Variants of a minibinder against DNA-deoxyinosine glycosylase

The target is a bacterial DNA-deoxyinosine glycosylase.

Target sequence: MVKSFQPIITDYSKILILGSMPGEVSLAKHEYYGNPRNKFWRIFYSLMNMEYQVEYEKRYANLLECGWALWDVILSCERQGSLDINIKNAISNDFKELYRRFPGLKIIAFNGTKAYDIYRRQVGLDLKDDLVYHVLPSTSPANTMTFEMKLEKWRVLTQYRFSE

Starting binder: MNREAAWRKLLALLRFSAHTSHEEIGGHIDFIMREAREEFSKYLSQEEVDRILSELEEIKRLDDEGAKRRLRELAREVLAVLRQ

This is the structural model for those sequences.
Amino acid sequence: MVKSFQPIITDYSKILILGSMPGEVSLAKHEYYGNPRNKFWRIFYSLMNMEYQVEYEKRYANLLECGWALWDVILSCERQGSLDINIKNAISNDFKELYRRFPGLKIIAFNGTKAYDIYRRQVGLDLKDDLVYHVLPSTSPANTMTFEMKLEKWRVLTQYRFSE
Amino acid sequence: MNREAAWRKLLALLRFSAHTSHEEIGGHIDFIMREAREEFSKYLSQEEVDRILSELEEIKRLDDEGAKRRLRELAREVLAVLRQ
């Protein structure tokens, strides 16, 4: 059995990024998107026009400062290796509880279609009425879309302005 | 980075630490203290940095629930600074 991470989130987070489940490199490092071939952090720093930070804790500090949050849809599953096709018996995280604790969340951005598919089926899109959903191309190395194409799709997140 | 950005980053870190799992709160506090000494000191006064470090040292001695409550209180103080 494989378990995902605790969320990186504050009361001021407005945009929640959801992957399906961390890959093996990320689990081994205990870091969201820890595989150096995953484009998530490069995309984040490019979108926010900030200097890339080598230290992981500085990266999630910058992410929180920008009003983003990180989690995954799956709490636990059975998986041999890192491939999404090997995921069995997925149990989703408790999003009802998350939204109760963090009612300021407004935007849910799915990092890949797998995350969206599981969330739609197991959680549902009607749990909180004021959420806006985006399904974005996966930043995983398994997705062969060019960095520039991914960046342009992810740029939709920069349109949101939040007071405070 | 500038002074306002330093305060906003501190605020985000304090809030995150207040919501963290109880097994990791000391590590989060240690990271914030390091940031205060190494990064925030470039933009905040020495008096401000010393105050932050002193508060975090006291908070670090508390149990997890007490530490989380005090981190929320310190975050409110930082927010008040940002709103001046």
């Amino acid at each position: 059995m494989v378990k995902s991470f605790q969320p990186i989130i504050t009361d001021y987070s407005k945009i929640l990024i959801l992957g399906s489940m961390p890959g093996e490199v990320s689990l081994a490092k205990h870091e969201y998107y820890g595989n150096p071939r995953n484009k998530f952090w490069r995309i984040f720093y490019s979108l926010m026009n900030m200097e890339y930070q080598v230290e992981y804790e500085k990266r999630y500090a910058n992410l929180l400062e920008c009003g983003w949050a990180l989690w995954d849809v799956i709490l636990s599953c059975e998986r041999q290796g890192s491939l999404d096709i090997n995921i069995k018996n997925a149990i989703s995280n408790d999003f009802k509880e998350l939204y109760r604790r963090f009612p300021g969340l407004k935007i849910i951005a799915f990092n890949g279609t797998k995350a969206y598919d599981i969330y739609r089926r197991q959680v549902g899109l009607d749990l909180k009425d004021d959420l806006v959903y985006h399904v974005l191309p996966s930043t995983s190395p398994a997705n062969t879309m060019t960095f520039e194409m991914k960046l342009e799709k992810w740029r939709v997140l920069t349109q949101y302005r939040f007071s405070e | 980075m500038n002074r306002e950005a330093a305060w906003r980053k501190l605020l985000a870190l304090l809030r995150f630490s207040a919501h963290t799992s109880h097994e990791e709160i000391g590590g989060h506090i240690d990271f914030i203290m390091r940031e205060a000494r190494e990064e925030f000191s470039k933009y905040l006064s020495q008096e401000e940095v010393d105050r932050i470090l002193s508060e975090l040292e006291e908070i670090k001695r508390l149990d997890d629930e007490g530490a989380k409550r005090r981190l929320r209180e310190l975050a409110r103080e930082v927010l008040a600074v940002l709103r001046q």

All structures and binding effects described here are computed predictions, not measurements.

The first round tries F16H, and predicted target engagement is comparable to that of the starting design, which stays the incumbent. On binder helix 1, F16 rests against the target's I8, Y60 and L64. Histidine keeps I8 and L64, gives up Y60 and hydrogen-bonds to the backbone of target I9, while binder E35 gains packing against target K58. The gains plausibly offset the lost aromatic contact.

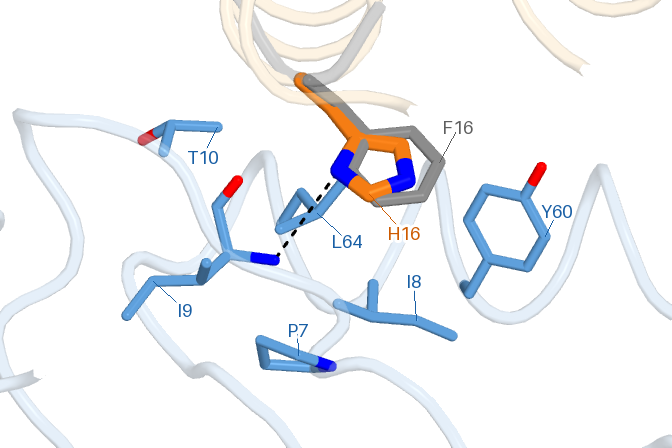
F16H beside target I8, I9, Y60 and L64, with the old side chain gray, the new one orange and target residues blue. The close-ups each come from a single predicted structure, whose polar contacts are dashed; the discussion ignores those that don't recur across predictions.

E35D is expected to weaken the complex. E35, on binder helix 2, forms a salt bridge with target K58, and with aspartate the binder cannot be placed reliably. The charge is the same, so the shorter reach is the likely problem.

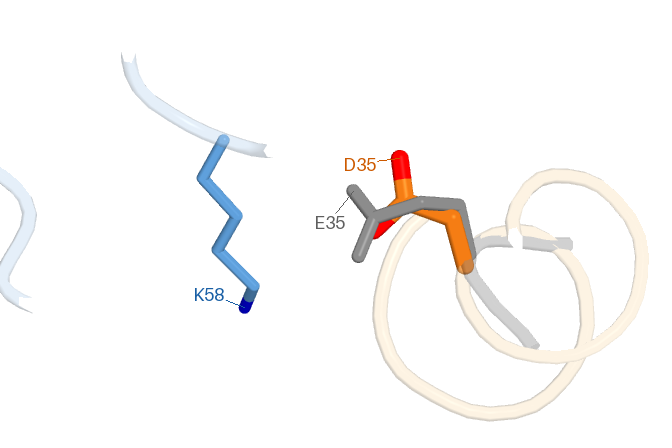
E35D overlaid on the incumbent's pose, with target K58.

The L79V variant is predicted to bind more weakly. L79, on binder helix 4, has no consistent contact with the target, yet the variant's pose is uncertain. The contacts don't explain this, though a beta-branched valine may suit the helix less well.

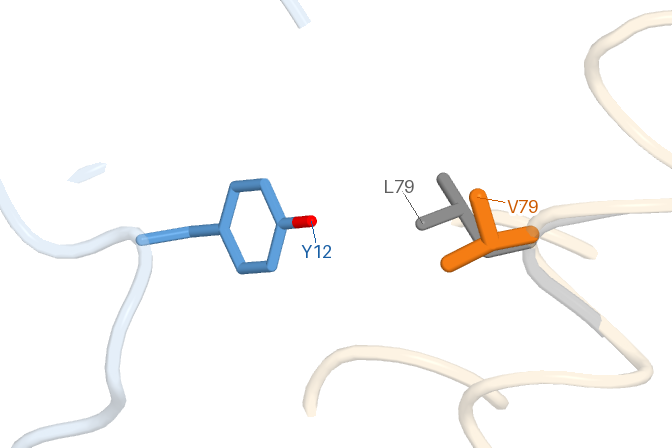
L79V overlaid on the incumbent's pose, with target Y12.

With H28K, modelled engagement improves, and the variant becomes the incumbent. H28 on binder helix 2 only grazes target Y60, and the lysine has no steady partner, so the contacts give no clear reason for the gain.

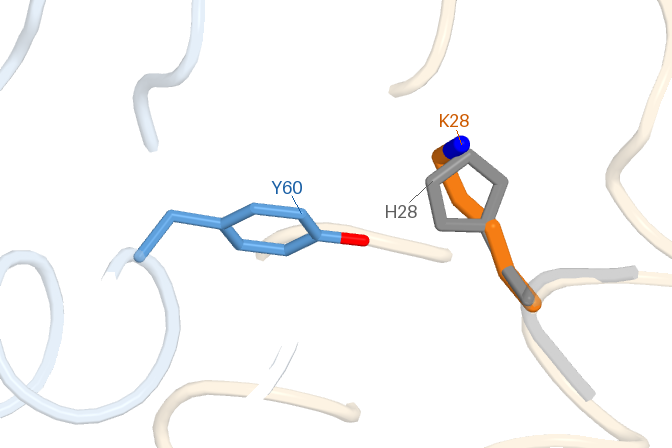
H28K near target Y60.

R15N is expected to strengthen the complex greatly, and it is carried forward with H28K. On binder helix 1, R15 lies against target T10 and Y12 and pairs with target E164. Asparagine gives up that salt bridge but fits along the target's T10, D11 and Y12, hydrogen-bonding to the backbone and side chain of D11. Binder R8 also settles against target E164, and binder L11 against target Y12. A short amide seems to match this loop better than a long, flexible cation.

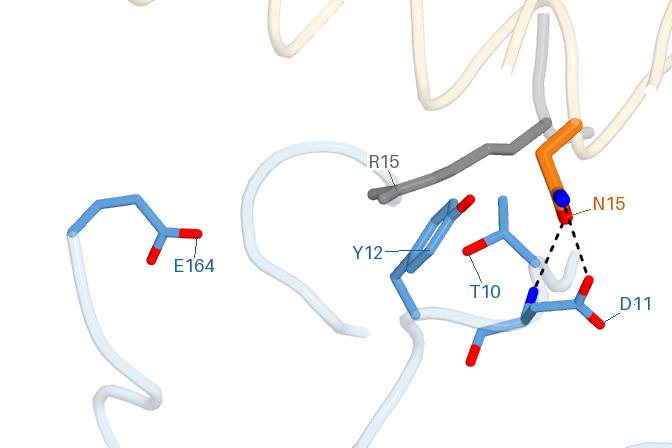
R15N with target T10, D11, Y12 and E164.

The E4Y+H19W variant is predicted to bind far more weakly. Both sites are on binder helix 1, and position 4 makes no lasting contact before or after. H19 hydrogen-bonds to target D11 and leans on target F102, whereas tryptophan merely brushes target Q6. The packing of binder R8 on target E164 also goes. Losing the histidine looks the likelier cause, but this round cannot separate the mutations.

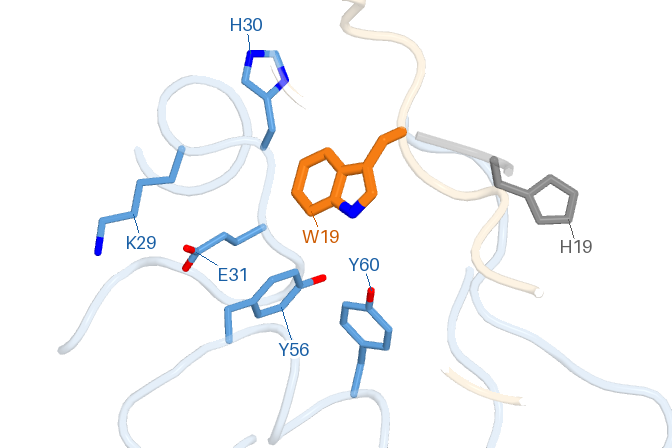
H19W with the incumbent overlaid on the variant's pose, showing target K29, H30, E31, Y56 and Y60.

For H19F alone, computed engagement is sharply reduced relative to the incumbent, and no dependable pose emerges. Phenylalanine still offers a ring to target F102 but cannot hydrogen-bond to target D11, which suggests that this site needs histidine's compact, polar ring.

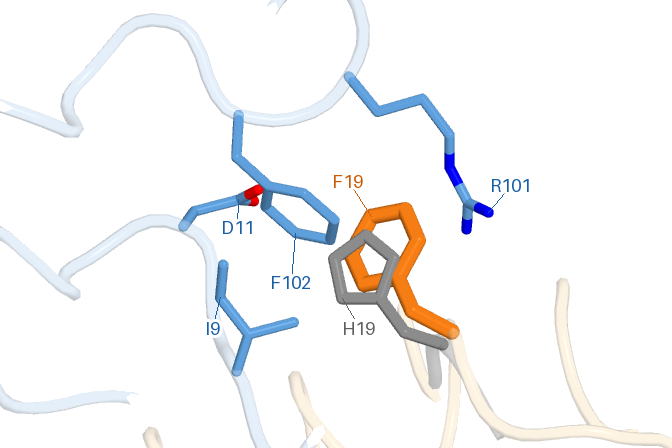
H19F among target I9, D11, R101 and F102.

R8P is expected to weaken the complex severely. Binder R8 lies against target E164 and forms a salt bridge with it, while the proline variant has no well-defined placement. Proline removes the charge and probably disturbs helix 1 as well, and either could account for the loss.

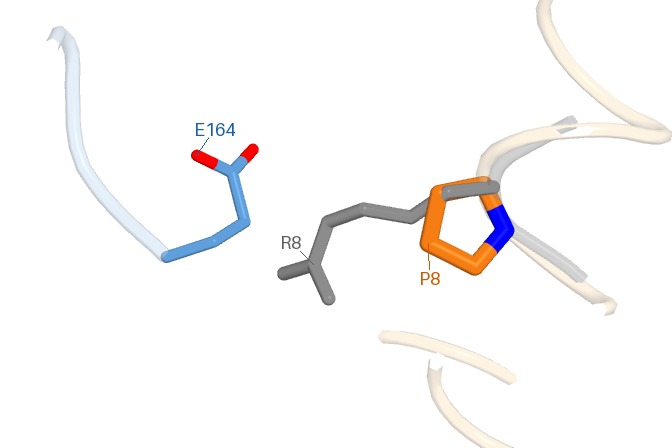
R8P overlaid on the incumbent's pose, with target E164.

The F31R variant is modelled as binding much more weakly. F31 on binder helix 2 lies across target E57 and K58, presumably on their aliphatic stems. With arginine the pose becomes uncertain. Although these target residues are charged, the surface they present may suit a flat, nonpolar ring, and K58 could repel another cation.

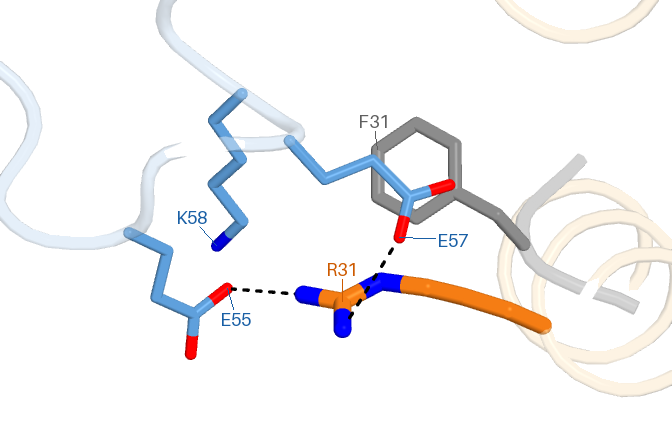
F31R facing target E55, E57 and K58.

With L13I, predicted engagement falls far below the incumbent's. L13 on binder helix 1 sits against target A61, and its isomer yields no trustworthy pose. Hydrophobicity hardly changes, so the position of the branch probably matters, either for the fit against alanine or for the helix itself.

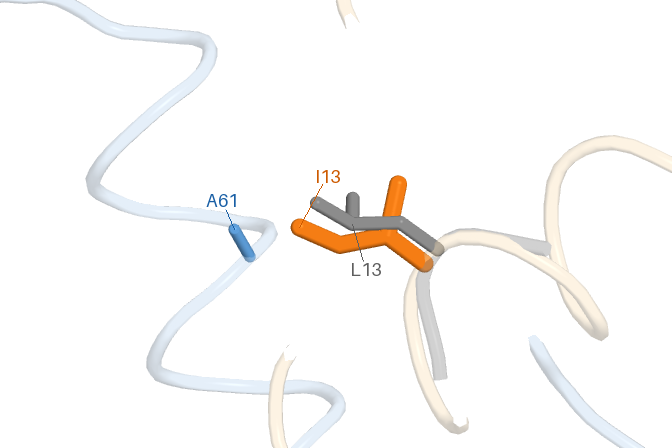
L13I overlaid on the incumbent's pose, with target A61.

F31V is expected to leave the complex much weaker. The binder can no longer be placed with confidence, and valine is probably too short to cover target E57 and K58 as the ring does. Taken with F31R, this suggests that neither bulk nor hydrophobicity alone is enough here.

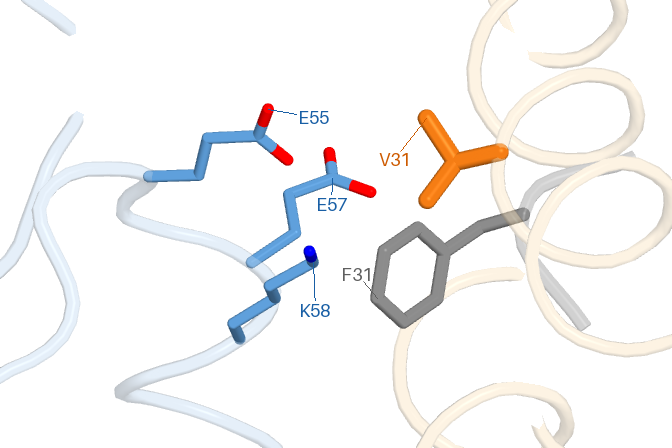
F31V facing target E55, E57 and K58.

All told, the L79W variant is predicted to bind far more weakly. In this incumbent, binder L79 just reaches target Y12, and tryptophan instead skims target E164. The pose shifts, binder N15 loses its hydrogen bonds to target D11, and binder R8 its packing on E164. Since valine also fared worse, leucine may help hold the binder in a shape that presents helix 1 well.

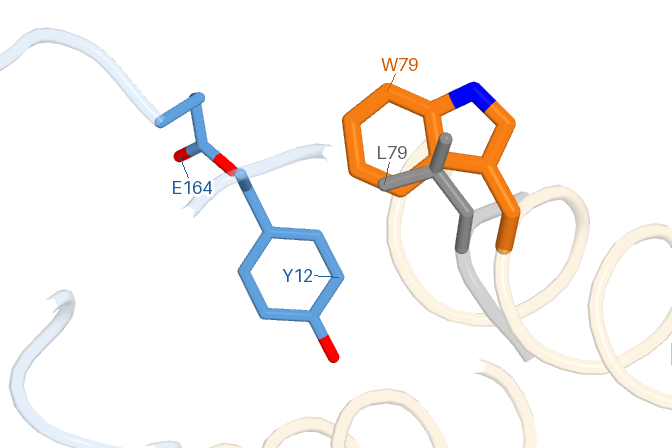
L79W near target Y12 and E164.

E39L greatly reduces modelled engagement. E39 on binder helix 2, salt-bridged to target K58 at the start, by now touches it only lightly, and leucine finds no steady partner. Binder H19 loses its hydrogen bond to target D11, and binder R8 its packing on target E164. The direct contact seems too slight to explain so much, though the negative charge may help orient the binder.

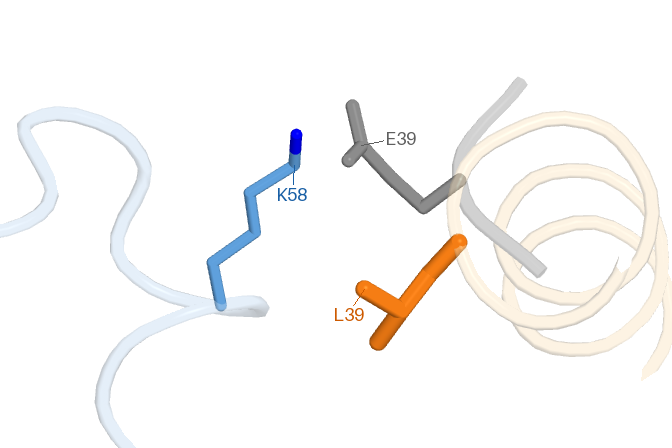
E39L near target K58.

F16K is expected to weaken the complex greatly. Binder F16 covers target I8, Y60 and L64, and the lysine variant finds no convincing pose. Burying a charge in that hydrophobic patch is probably costly.

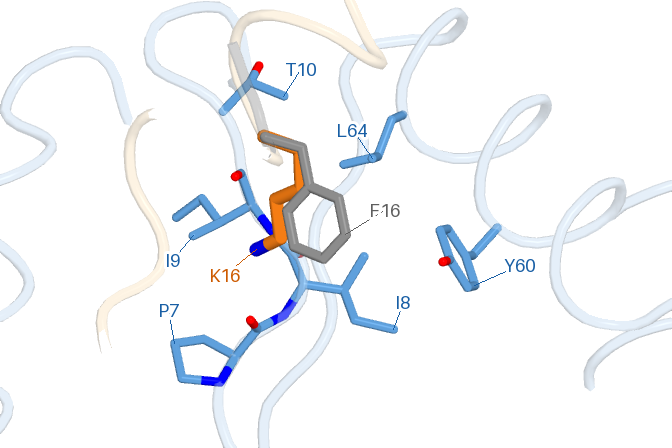
F16K overlaid on the incumbent's pose, with target I8, Y60 and L64.

The F16H variant, now built on H28K+R15N, is predicted to bind more strongly and becomes the incumbent. As before, histidine keeps target I8 and L64 and trades Y60 for a hydrogen bond to the backbone of target I9. This time binder K28 gains a hydrogen bond to target Y60. That compensation, or N15 securing the same target loop, may be why a previously neutral mutation now helps.

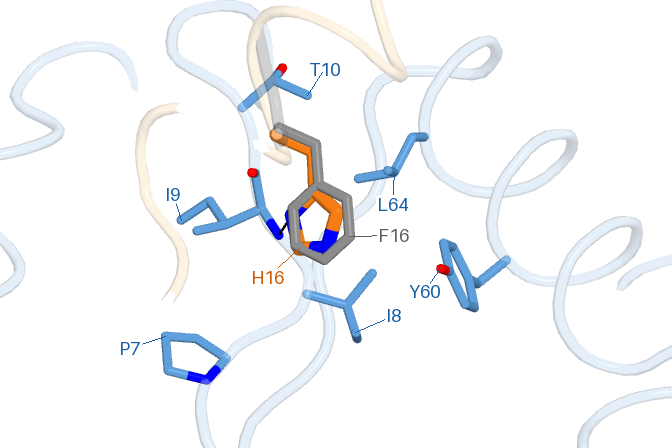
F16H beside target I8, I9, Y60 and L64.

With I25R+R72L, computed engagement improves, and both mutations are kept. Position 25 on binder helix 2 has no stable target contact as either residue. On binder helix 4, R72 has none either, and leucine only grazes target D11. These contacts do not explain the gain, and neither mutation can be credited alone.

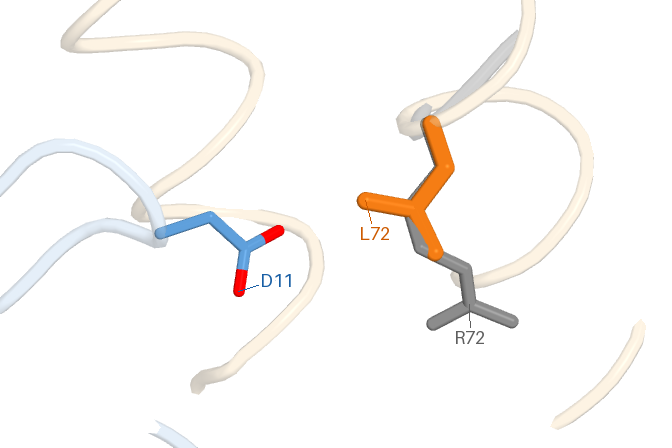
R72L near target D11.

R83F is expected to leave the strength of the complex about the same, so the incumbent stays. R83 on binder helix 4 makes a glancing contact with target E164, and phenylalanine makes no consistent one, suggesting that this contact contributes little.

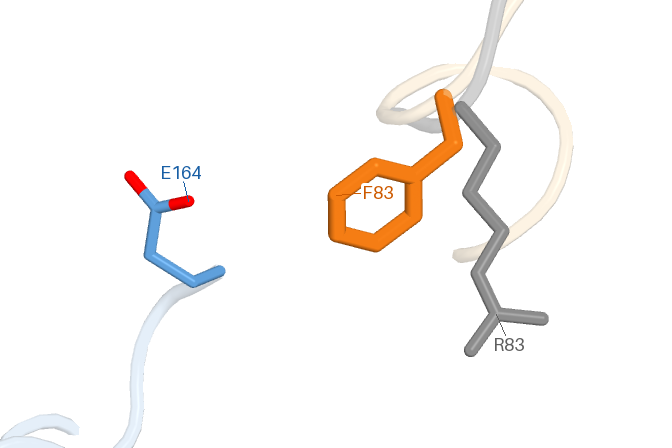
R83F near target E164.

The best design overall carries R15N+F16H+I25R+H28K+R72L. It is predicted to bind far better than the start, with a confidently modelled interface.

Final binder: MNREAAWRKLLALLNHSAHTSHEERGGKIDFIMREAREEFSKYLSQEEVDRILSELEEIKRLDDEGAKRRLLELAREVLAVLRQ

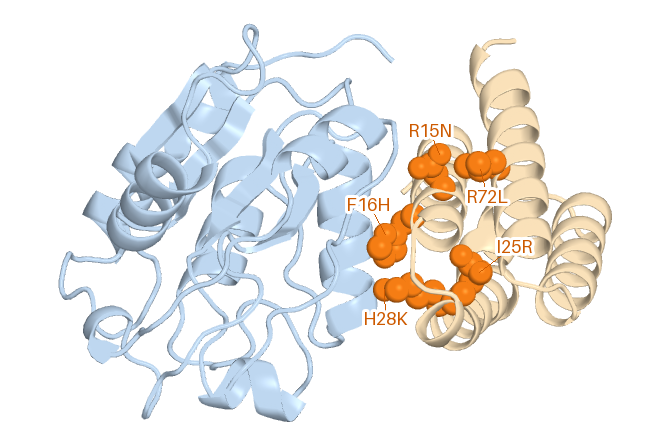
The whole final complex, with the target pale blue, the binder pale orange and side chains that differ from the start as orange spheres.

The predictions favor a binder whose helix 1 meets the target's I8 to Y12 loop with compact hydrogen-bonding side chains. Binder N15 and H19 bond to target D11, and H19 also rests on target F102. Binder H16 bonds to the backbone of target I9 while covering I8 and L64, though it outranks phenylalanine only once N15 and K28 are present. Nonpolar contacts lie alongside: binder L11 on target Y12, binder A12 on target L64, and binder L13 on target A61. Binder K9 adds a salt bridge to target E65.

On helix 2, the predictions favor phenylalanine at 31 across target E57 and K58, glutamate at 35 to reach K58, and glutamate kept at 39, with binder R34 pairing with target E55. They disfavor lysine at binder position 16, larger aromatics at 19, proline at 8, arginine or valine at 31, and even the conservative L13I and E35D. They also prefer leucine at 79 to valine or tryptophan, although it scarcely contacts the target.